# Swapping residues in a nanobody against a RutC family protein

The target, a RutC family protein from leotiomyceta fungi: MPALKKVEVITDGAPAPLPFYSQGVKVGDMVYVSGSLGIDPSTGKFVEGTVADRTTQILKNISNILEAAGTSLHNAVKLNVFLTDMENFSILNEAYEKFFTQGVRPIRTCVAVKQLPFGTDVEIEASAHL

The starting binder, a 123-residue nanobody: QVKLEESGGGSVQAGGSLRLSCAASGHTSNALLSGWFRQVPGKEREGVARILKRNGIAWYADSVRDRFTISQDNAKNTVYLQMNSLKLEDTAIYYCTLQLLSTNPTEYFEEVWGQGTQVTVSS

A model of the two together, with the target as the first chain:
Amino acid sequence: MPALKKVEVITDGAPAPLPFYSQGVKVGDMVYVSGSLGIDPSTGKFVEGTVADRTTQILKNISNILEAAGTSLHNAVKLNVFLTDMENFSILNEAYEKFFTQGVRPIRTCVAVKQLPFGTDVEIEASAHL
Amino acid sequence: QVKLEESGGGSVQAGGSLRLSCAASGHTSNALLSGWFRQVPGKEREGVARILKRNGIAWYADSVRDRFTISQDNAKNTVYLQMNSLKLEDTAIYYCTLQLLSTNPTEYFEEVWGQGTQVTVSS
Repeated sequence: MPALKKVEVITDGAPAPLPFYSQGVKVGDMVYVSGSLGIDPSTGKFVEGTVADRTTQILKNISNILEAAGTSLHNAVKLNVFLTDMENFSILNEAYEKFFTQGVRPIRTCVAVKQLPFGTDVEIEASAHL
Repeated sequence: QVKLEESGGGSVQAGGSLRLSCAASGHTSNALLSGWFRQVPGKEREGVARILKRNGIAWYADSVRDRFTISQDNAKNTVYLQMNSLKLEDTAIYYCTLQLLSTNPTEYFEEVWGQGTQVTVSS
């Protein structure tokens, strides 16, 4: 039987990846999505507002990558959420919950970190099944 | 400073073809994505085609799918738009764009735009 191999997932509905990582990869029945930031892929700028606005954009970017892979956020298995300040936990959750309203919700880790790329305040990585 | 220079625009009869070129000058080693947009005066610009620098994967607007082809020659720092089976509604100013990884700490990429080249399709 052929060995499992990684298949790159890429869409113009999320910020273009740097040369040394992928937006997503498929392997077996799973899709893994790189940590995503609250960047509007059409402008290259972080969306203004609160952690909620950036979380909404992050989940849209992840959704577009998962859709390009042939799955969706409904099939998310695990999300890892990174904040720079846990005082934003409830604000994050207000935006987050709008994306997971049906079925079995994905498992989640949420932690605070010292810094995130570009000085932003929220980053999320995800995995999903096909 | 990166600059983009479009060429190849002009007038053509419906059903005809044109090839647009976009030559980049300056340091483009941090380029991520090239693209073409178009704008009819007084209307919002619309995306036409985009191409990923590292592997050439391309995306197209539905209105041009199967008629337009984006391609690149990285040795010449040039991106092309081959436009076939042109229609009256393809008349617009065409702009090329290049997304570069930003050095600004608040932005992921910067986008450089060319000056635009007019494409006019007549019956």

The site consists of target Glu8, on a strand, and loop residues around positions 10–22, 39–46 and 118. The binder's CDR1 lies against target Ala16 and Leu18, its CDR2 covers Glu8, Ile10 and their neighbors, and its CDR3 reaches across to the loop around Gly44.

Residues are numbered sequentially along each chain, with no antibody numbering scheme. All structures and binding changes here are computed predictions rather than measurements. Each trial alters the current lead, the best design so far, and is compared with it.

## Trial 1: I57V/T106S/E111I

The binder with I57V/T106S/E111I should bind the target about as avidly as the starting design. In CDR2, shortening Ile57 to valine gives up steady packing on target Ile10, while binder Arg50 picks up contact with target Asp12. The two CDR3 positions only graze the target before and after, 106 at Phe46 and 111 around Ser42. The starting design remains the lead.

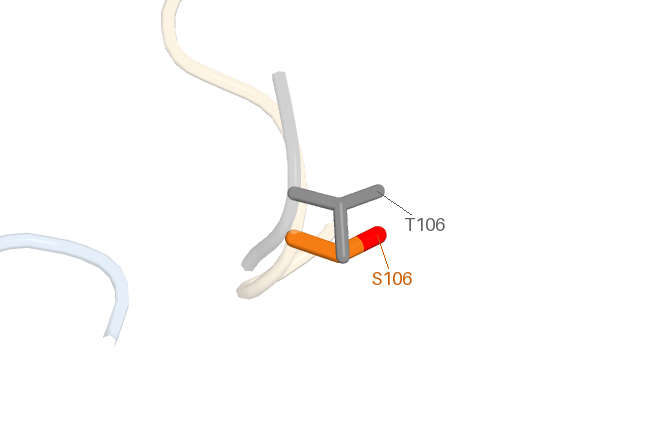
T106S, with the old side chain gray and the new one orange; target residues, blue in these close-ups, are too distant to appear here. Throughout, dashed lines are the polar contacts of just the one model drawn; the text counts only contacts that most of the models share.

## Trial 2: I57A/N104D/E107Y

The binder is altered by I57A/N104D/E107Y, and its predicted grip on the target tightens. Tyr107 packs on target Lys45 as the glutamate did, perhaps more snugly, since a ring can lie along a lysine's hydrocarbon stem. Ala57 only brushes target Glu8 and Ile10, and Asp104 loses a faint contact with target Phe118.

Elsewhere, binder Leu32, Leu33 and Arg50 gain packing on target Pro19, Ala16 and Asp12 respectively, while binder Arg54 drops its hydrogen bond to the target's Leu18 backbone. No single swap can take the credit, and all three are carried forward.

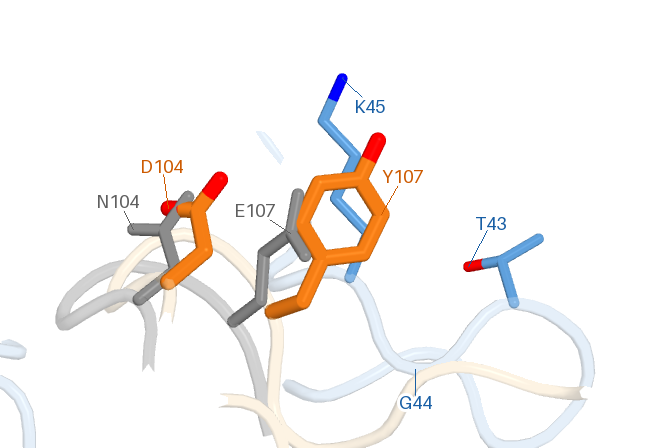
E107Y and N104D, with target Thr43, Gly44 and Lys45.

## Trial 3: E110N

With E110N on the binder, predicted affinity increases over the current lead. Neither side chain at this CDR3 position touches the target steadily, and binder Leu32 even loses its packing on target Pro19, so the contacts do not explain the gain. Removing a negative charge might act indirectly. The swap is kept.

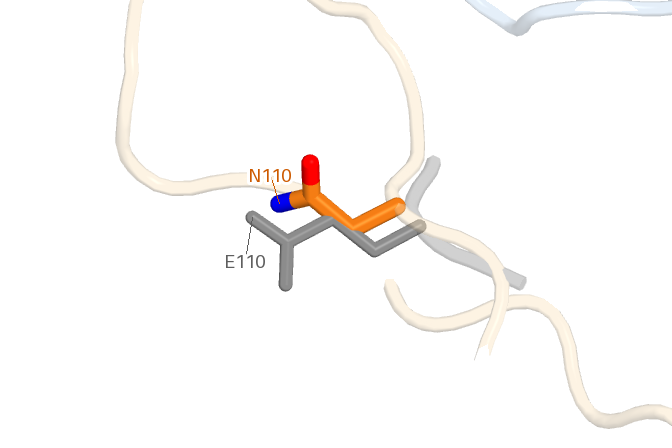
E110N, with no target residue near enough to draw.

## Trial 4: A57G/T106Q/Y108M

For the binder carrying A57G/T106Q/Y108M, the modelled association is disfavored relative to the current lead. Met108 keeps the tyrosine's packing on target Pro15, Leu18 and Ile39 and its backbone hydrogen bond with Gly44. However, it loses contact with target Phe118 and a hydrogen bond to the Ala16 backbone, which a side chain without a hydroxyl cannot donate.

Binder Gln106 preserves the backbone hydrogen bond that the lead now makes with target Phe46, and Gly57 stays marginal. Position 108 is the likeliest cause, though it is not isolated. The swaps are dropped.

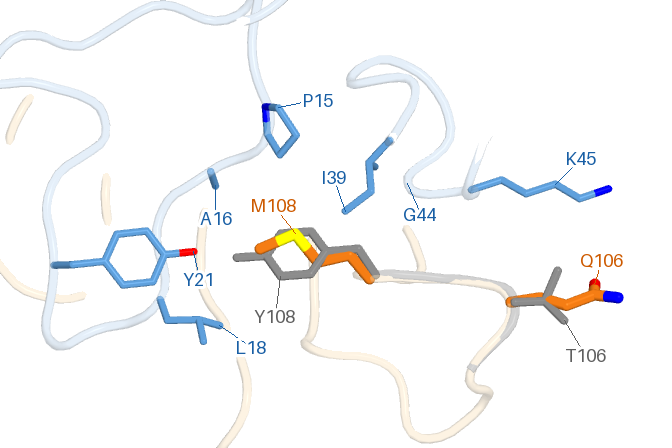
Y108M and T106Q, with target residues including Pro15, Ala16, Leu18 and Ile39.

## Trial 5: Y107Q

The prediction for Y107Q suggests poorer binding to the target. Gln107 still packs on target Lys45, and adds contact with Gly44 and a hydrogen bond to the Thr43 backbone. Next door, though, binder Thr106 loses its backbone bond with target Phe46. The new contacts may draw CDR3 out of a better arrangement, so a gain at one residue has to be weighed against its neighbors. Tyr107 stays.

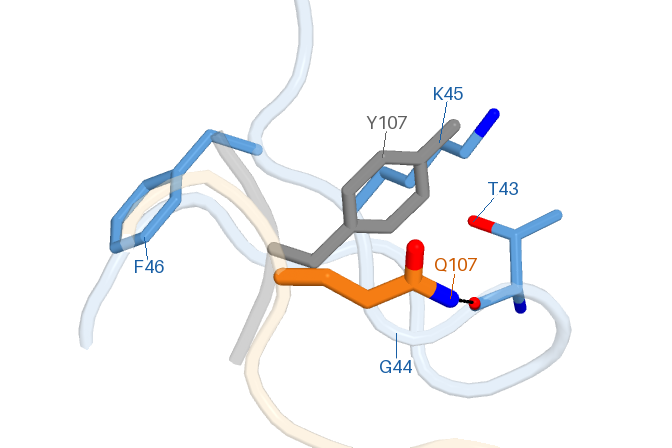
Y107Q, with target Thr43, Gly44, Lys45 and Phe46.

## Trial 6: P105L

In the P105L variant, predicted recognition of the target is poorer than in the current lead. Leucine packs on target Phe118, which proline only grazed, and binder Trp59 and Tyr108 gain packing too. Two polar links disappear: binder Thr106 to target Phe46, and the lead's salt bridge from binder Arg50 to target Asp12. Proline restricts the backbone and may hold CDR3 in a useful shape. It is retained.

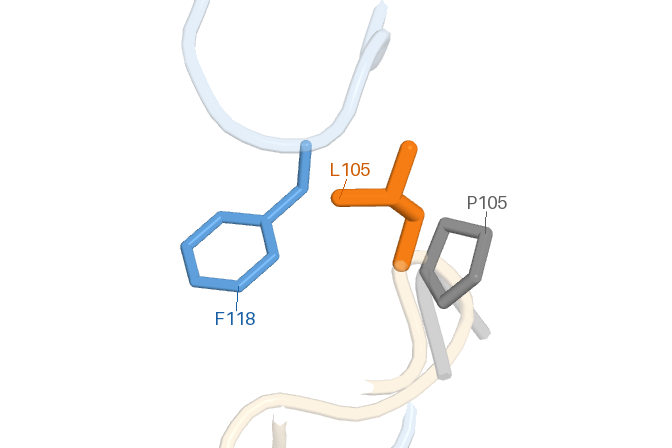
P105L, with target Phe118.

## Trial 7: L32W

The binder with L32W should bind far less avidly than the current lead. In CDR1, Leu32 rests on target Leu18. Tryptophan spreads over Pro17, Leu18 and Pro19, and the whole binder shifts. New contacts form, but binder Arg50 loses its salt bridge with target Asp12, and binder Leu52 and Arg54 lose packing on target Ile10 and Pro19. The large ring seems to fit only by displacing CDR2, and the swap is discarded.

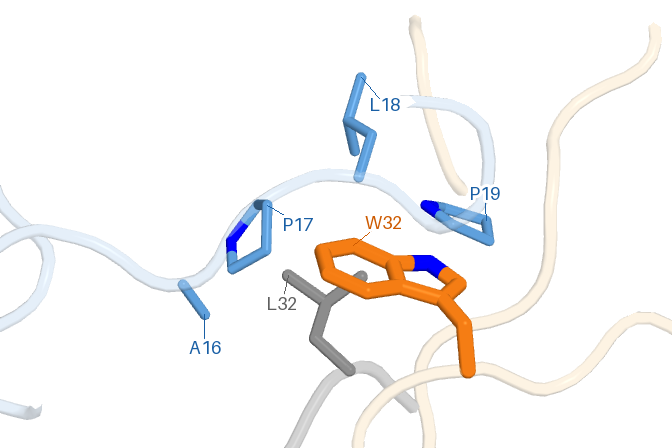
L32W, with target Ala16, Pro17, Leu18 and Pro19.

## Trial 8: T106G

The binder is altered by T106G, which is predicted to tighten its grip. The backbone hydrogen bond with target Phe46 persists, and no contact is gained or lost. That bond needs no side chain, and glycine may let CDR3 adopt a more comfortable backbone geometry, although the contacts cannot confirm this. Gly106 joins the lead.

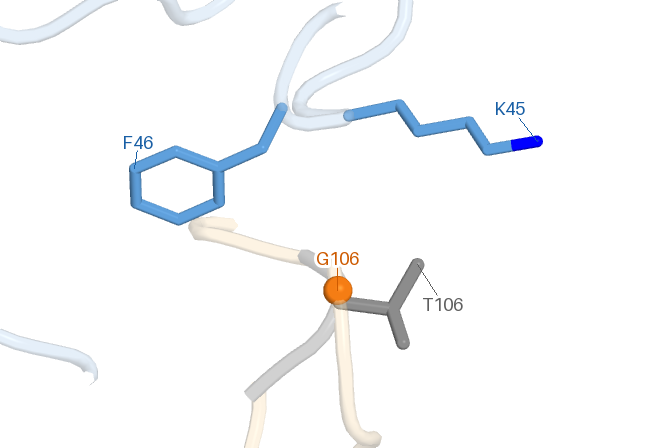
T106G, with target Lys45 and Phe46.

## Trial 9: L52E

With L52E on the binder, computed affinity decreases relative to the current lead. Leu52 in CDR2 packs on target Ile10 and Pro17. Glutamate gives up both contacts and brings a negative charge close to target Glu8. Lost hydrophobic packing and repulsion probably both contribute, and new packing of binder Ala57 and Trp59 on target Ile10 does not compensate. Leu52 stays.

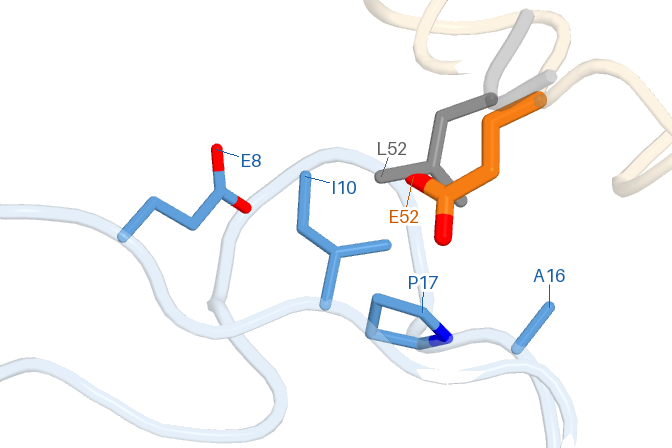
L52E, with target Glu8, Ile10, Ala16 and Pro17.

## Trial 10: L33A

For the binder carrying L33A, the modelled association is favored over the current lead. Leu33 in CDR1 packs on target Ala16, whereas alanine scarcely reaches it. Meanwhile, binder Trp59 gains packing on target Ile10 and Thr11. Less bulk here may let CDR2 settle closer, a case where giving up one contact can help others. The swap is carried forward.

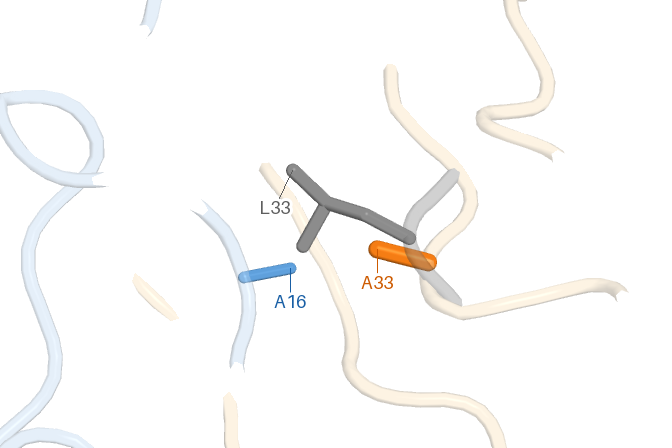
L33A, with target Ala16.

## Trial 11: L32F/W59F/Y108W

The prediction for L32F/W59F/Y108W suggests much poorer binding. The variant has no reliable modelled placement on the target, so its new contacts cannot be read. The swaps disturb three patches at once: binder Leu32 on target Leu18, binder Trp59 on target Ile10, Thr11 and Asp12, and binder Tyr108 in its hydrophobic niche. All three replacements are aromatic, but they differ from the originals in size and shape. Blame cannot be divided, and none is kept.

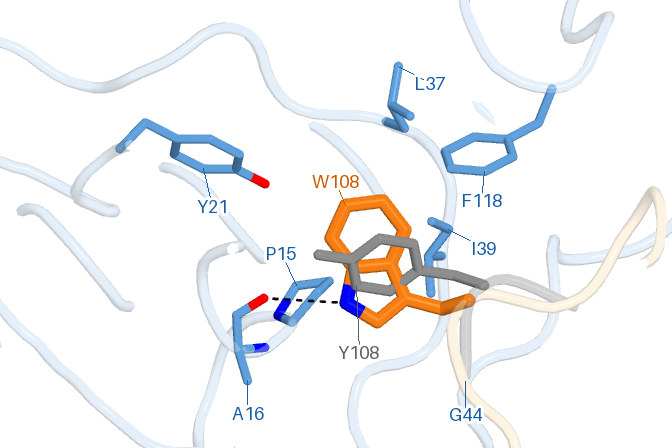
Y108W, with target residues including Pro15, Tyr21, Ile39 and Phe118.

## Trial 12: F109L

In the F109L variant, predicted recognition is far poorer than in the current lead. Phe109 in CDR3 packs on target Pro41, Thr43 and Gly44. Leucine loses all this packing and keeps only the backbone hydrogen bond with Gly44. Binder Arg54 and Tyr108 also lose bonds to the target backbone, at Pro19 and Leu18 respectively, although binder Leu32 gains some packing. This loop appears to need a broad, flat ring, with hydrophobicity alone falling short. Phe109 stays.

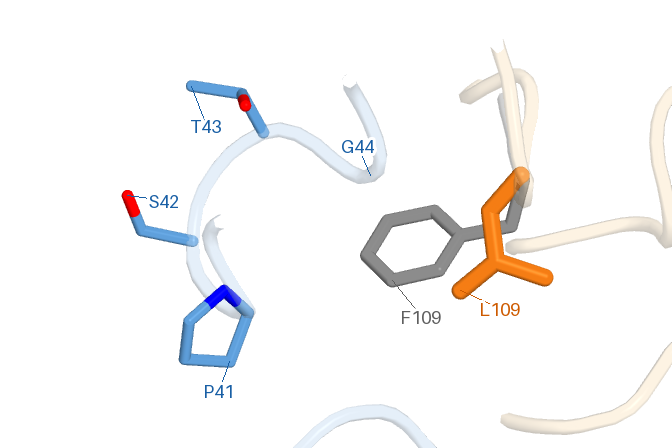
F109L, with target Pro41, Ser42, Thr43 and Gly44.

## Trial 13: R54K

The binder with R54K should bind about as avidly as the current lead. Like arginine, lysine at this CDR2 position forms a salt bridge with target Glu8, packs on Pro19, and hydrogen bonds to Ser22 and the Tyr21 backbone. Only the bond to the Pro19 backbone goes. A long, positively charged side chain seems to be sufficient. With no clear gain, the lead keeps Arg54.

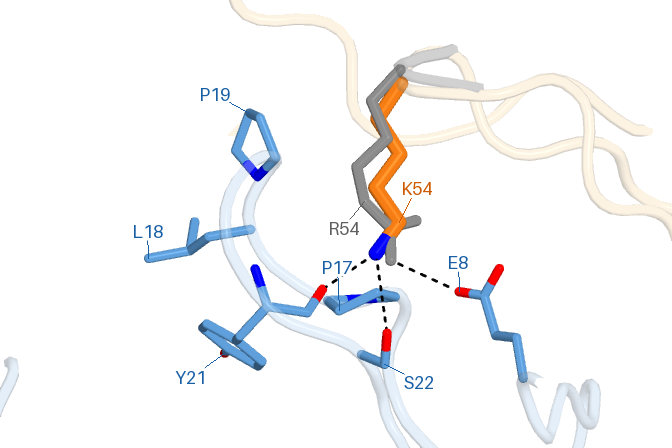
R54K, with target residues including Glu8, Pro19, Tyr21 and Ser22.

## Trial 14: A33H/R50F/R54T

The binder is altered by A33H/R50F/R54T, and its predicted grip loosens. His33 restores packing on target Ala16. Phe50 packs on target Ile10, Thr11 and Asp12 but cannot form the salt bridge with Asp12. Thr54 retains only packing on target Pro19, losing the Glu8 salt bridge and the arginine's hydrogen bonds. Binder Tyr108 also loses its bond to the target's Leu18 backbone.

Removing both positive partners of the target's acidic residues is a plausible cause, though renewed bulk at binder position 33 could contribute. The lead is unchanged.

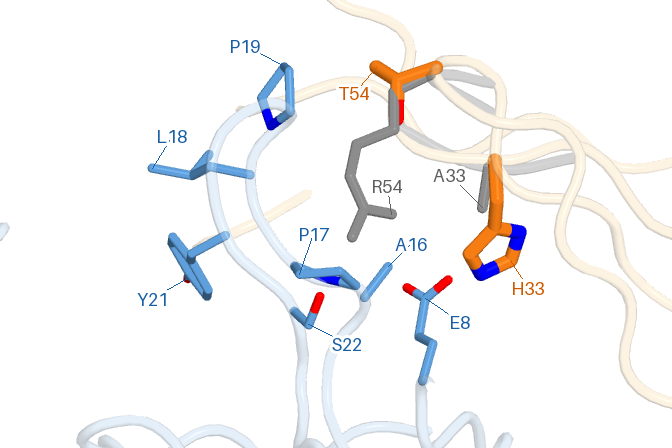
R54T and A33H, with target residues including Glu8, Ala16, Pro19, Tyr21 and Ser22.

## Trial 15: L32F/F109Y/E111Q

With L32F/F109Y/E111Q on the binder, predicted affinity falls far below that of the current lead, and no dependable binding arrangement emerges. Binder Glu111 only skims target Ser42, so suspicion falls on the other two swaps. Phe32 may crowd target Leu18, and the hydroxyl of Tyr109 may not fit against the target's Pro41–Gly44 loop. L32F also features in trial 11, but neither trial isolates it. All three swaps are dropped.

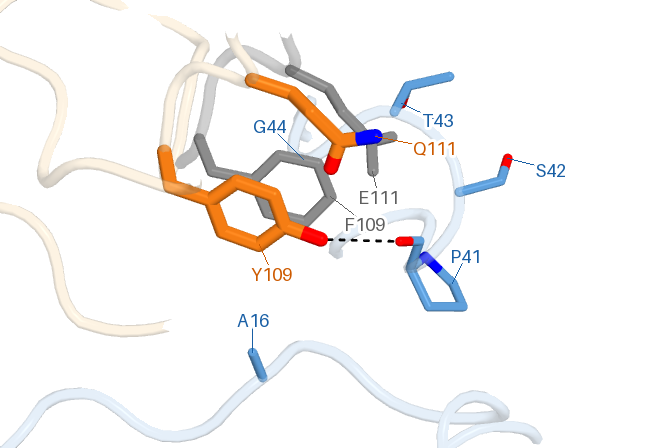
F109Y and E111Q, with target Ala16, Pro41, Ser42, Thr43 and Gly44.

## Trial 16: L32A

For the binder carrying L32A, the modelled association is strongly disfavored, and its position on the target becomes uncertain. Alanine is probably too short to replace the leucine's packing on target Leu18. Together with L32W, this suggests a narrow size window at binder position 32, where both shrinking and enlarging the side chain are costly. Leu32 stays.

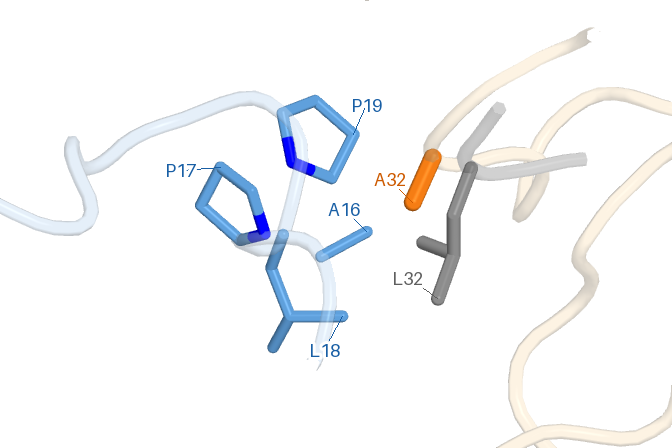
L32A, with target Ala16, Pro17, Leu18 and Pro19.

## Trial 17: Y108N

The prediction for Y108N suggests much poorer binding, again without a trustworthy placement. In the lead, binder Tyr108 packs among target Pro15, Leu18, Ile39 and Phe118 and hydrogen bonds to the backbone of Ala16 and Leu18. Asparagine can form hydrogen bonds, but is probably too short and polar to fill this niche. The lone swap supports the earlier suspicion that the tyrosine matters, and Tyr108 is retained.

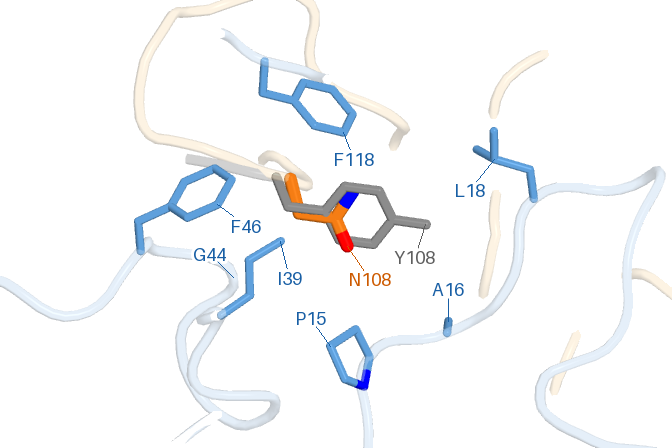
Y108N, with target residues including Pro15, Ala16, Leu18, Ile39 and Phe118.

## The final design

The best design is the lead from trial 10, carrying L33A/I57A/N104D/T106G/E107Y/E110N. It is predicted to bind far better than the starting nanobody, and its interface is modelled with confidence.

Its sequence: QVKLEESGGGSVQAGGSLRLSCAASGHTSNALASGWFRQVPGKEREGVARILKRNGAAWYADSVRDRFTISQDNAKNTVYLQMNSLKLEDTAIYYCTLQLLSTDPGYYFNEVWGQGTQVTVSS

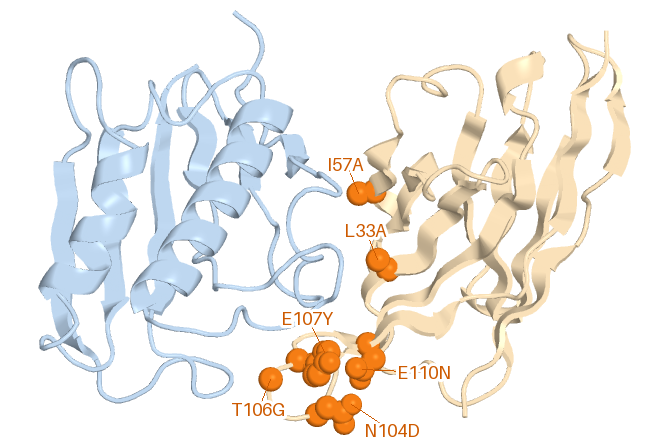
The final complex, with the target pale blue, the binder pale orange and the side chains that differ from the start as orange spheres.

## What this target wants from a binder

The predictions favor three hydrophobic anchors on the binder. Leu32 supplies a medium-sized side chain against target Leu18. Tyr108 combines a ring that fills the niche between target Pro15, Leu18, Ile39 and Phe118 with hydrogen bonding to the target backbone. Phe109 lays a flat ring on the target's Pro41–Gly44 loop. Every variant that alters one of these fares worse.

In CDR2, they favor positive charges facing the target's acids: Arg50 opposite Asp12, and arginine or lysine at 54 opposite Glu8, which binder Asn55 also hydrogen bonds. Binder Leu52 and Trp59 provide hydrophobic cover for target Ile10.

Around the anchors, the predictions favor alanine at binder position 33, proline at 105, glycine at 106 and asparagine at 110, with tyrosine preferred to glutamine at 107 beside target Lys45. The changes to avoid are resizing the anchors, placing an acid near target Glu8, and adding local contacts at the expense of the salt bridges or the backbone hydrogen bond with target Phe46.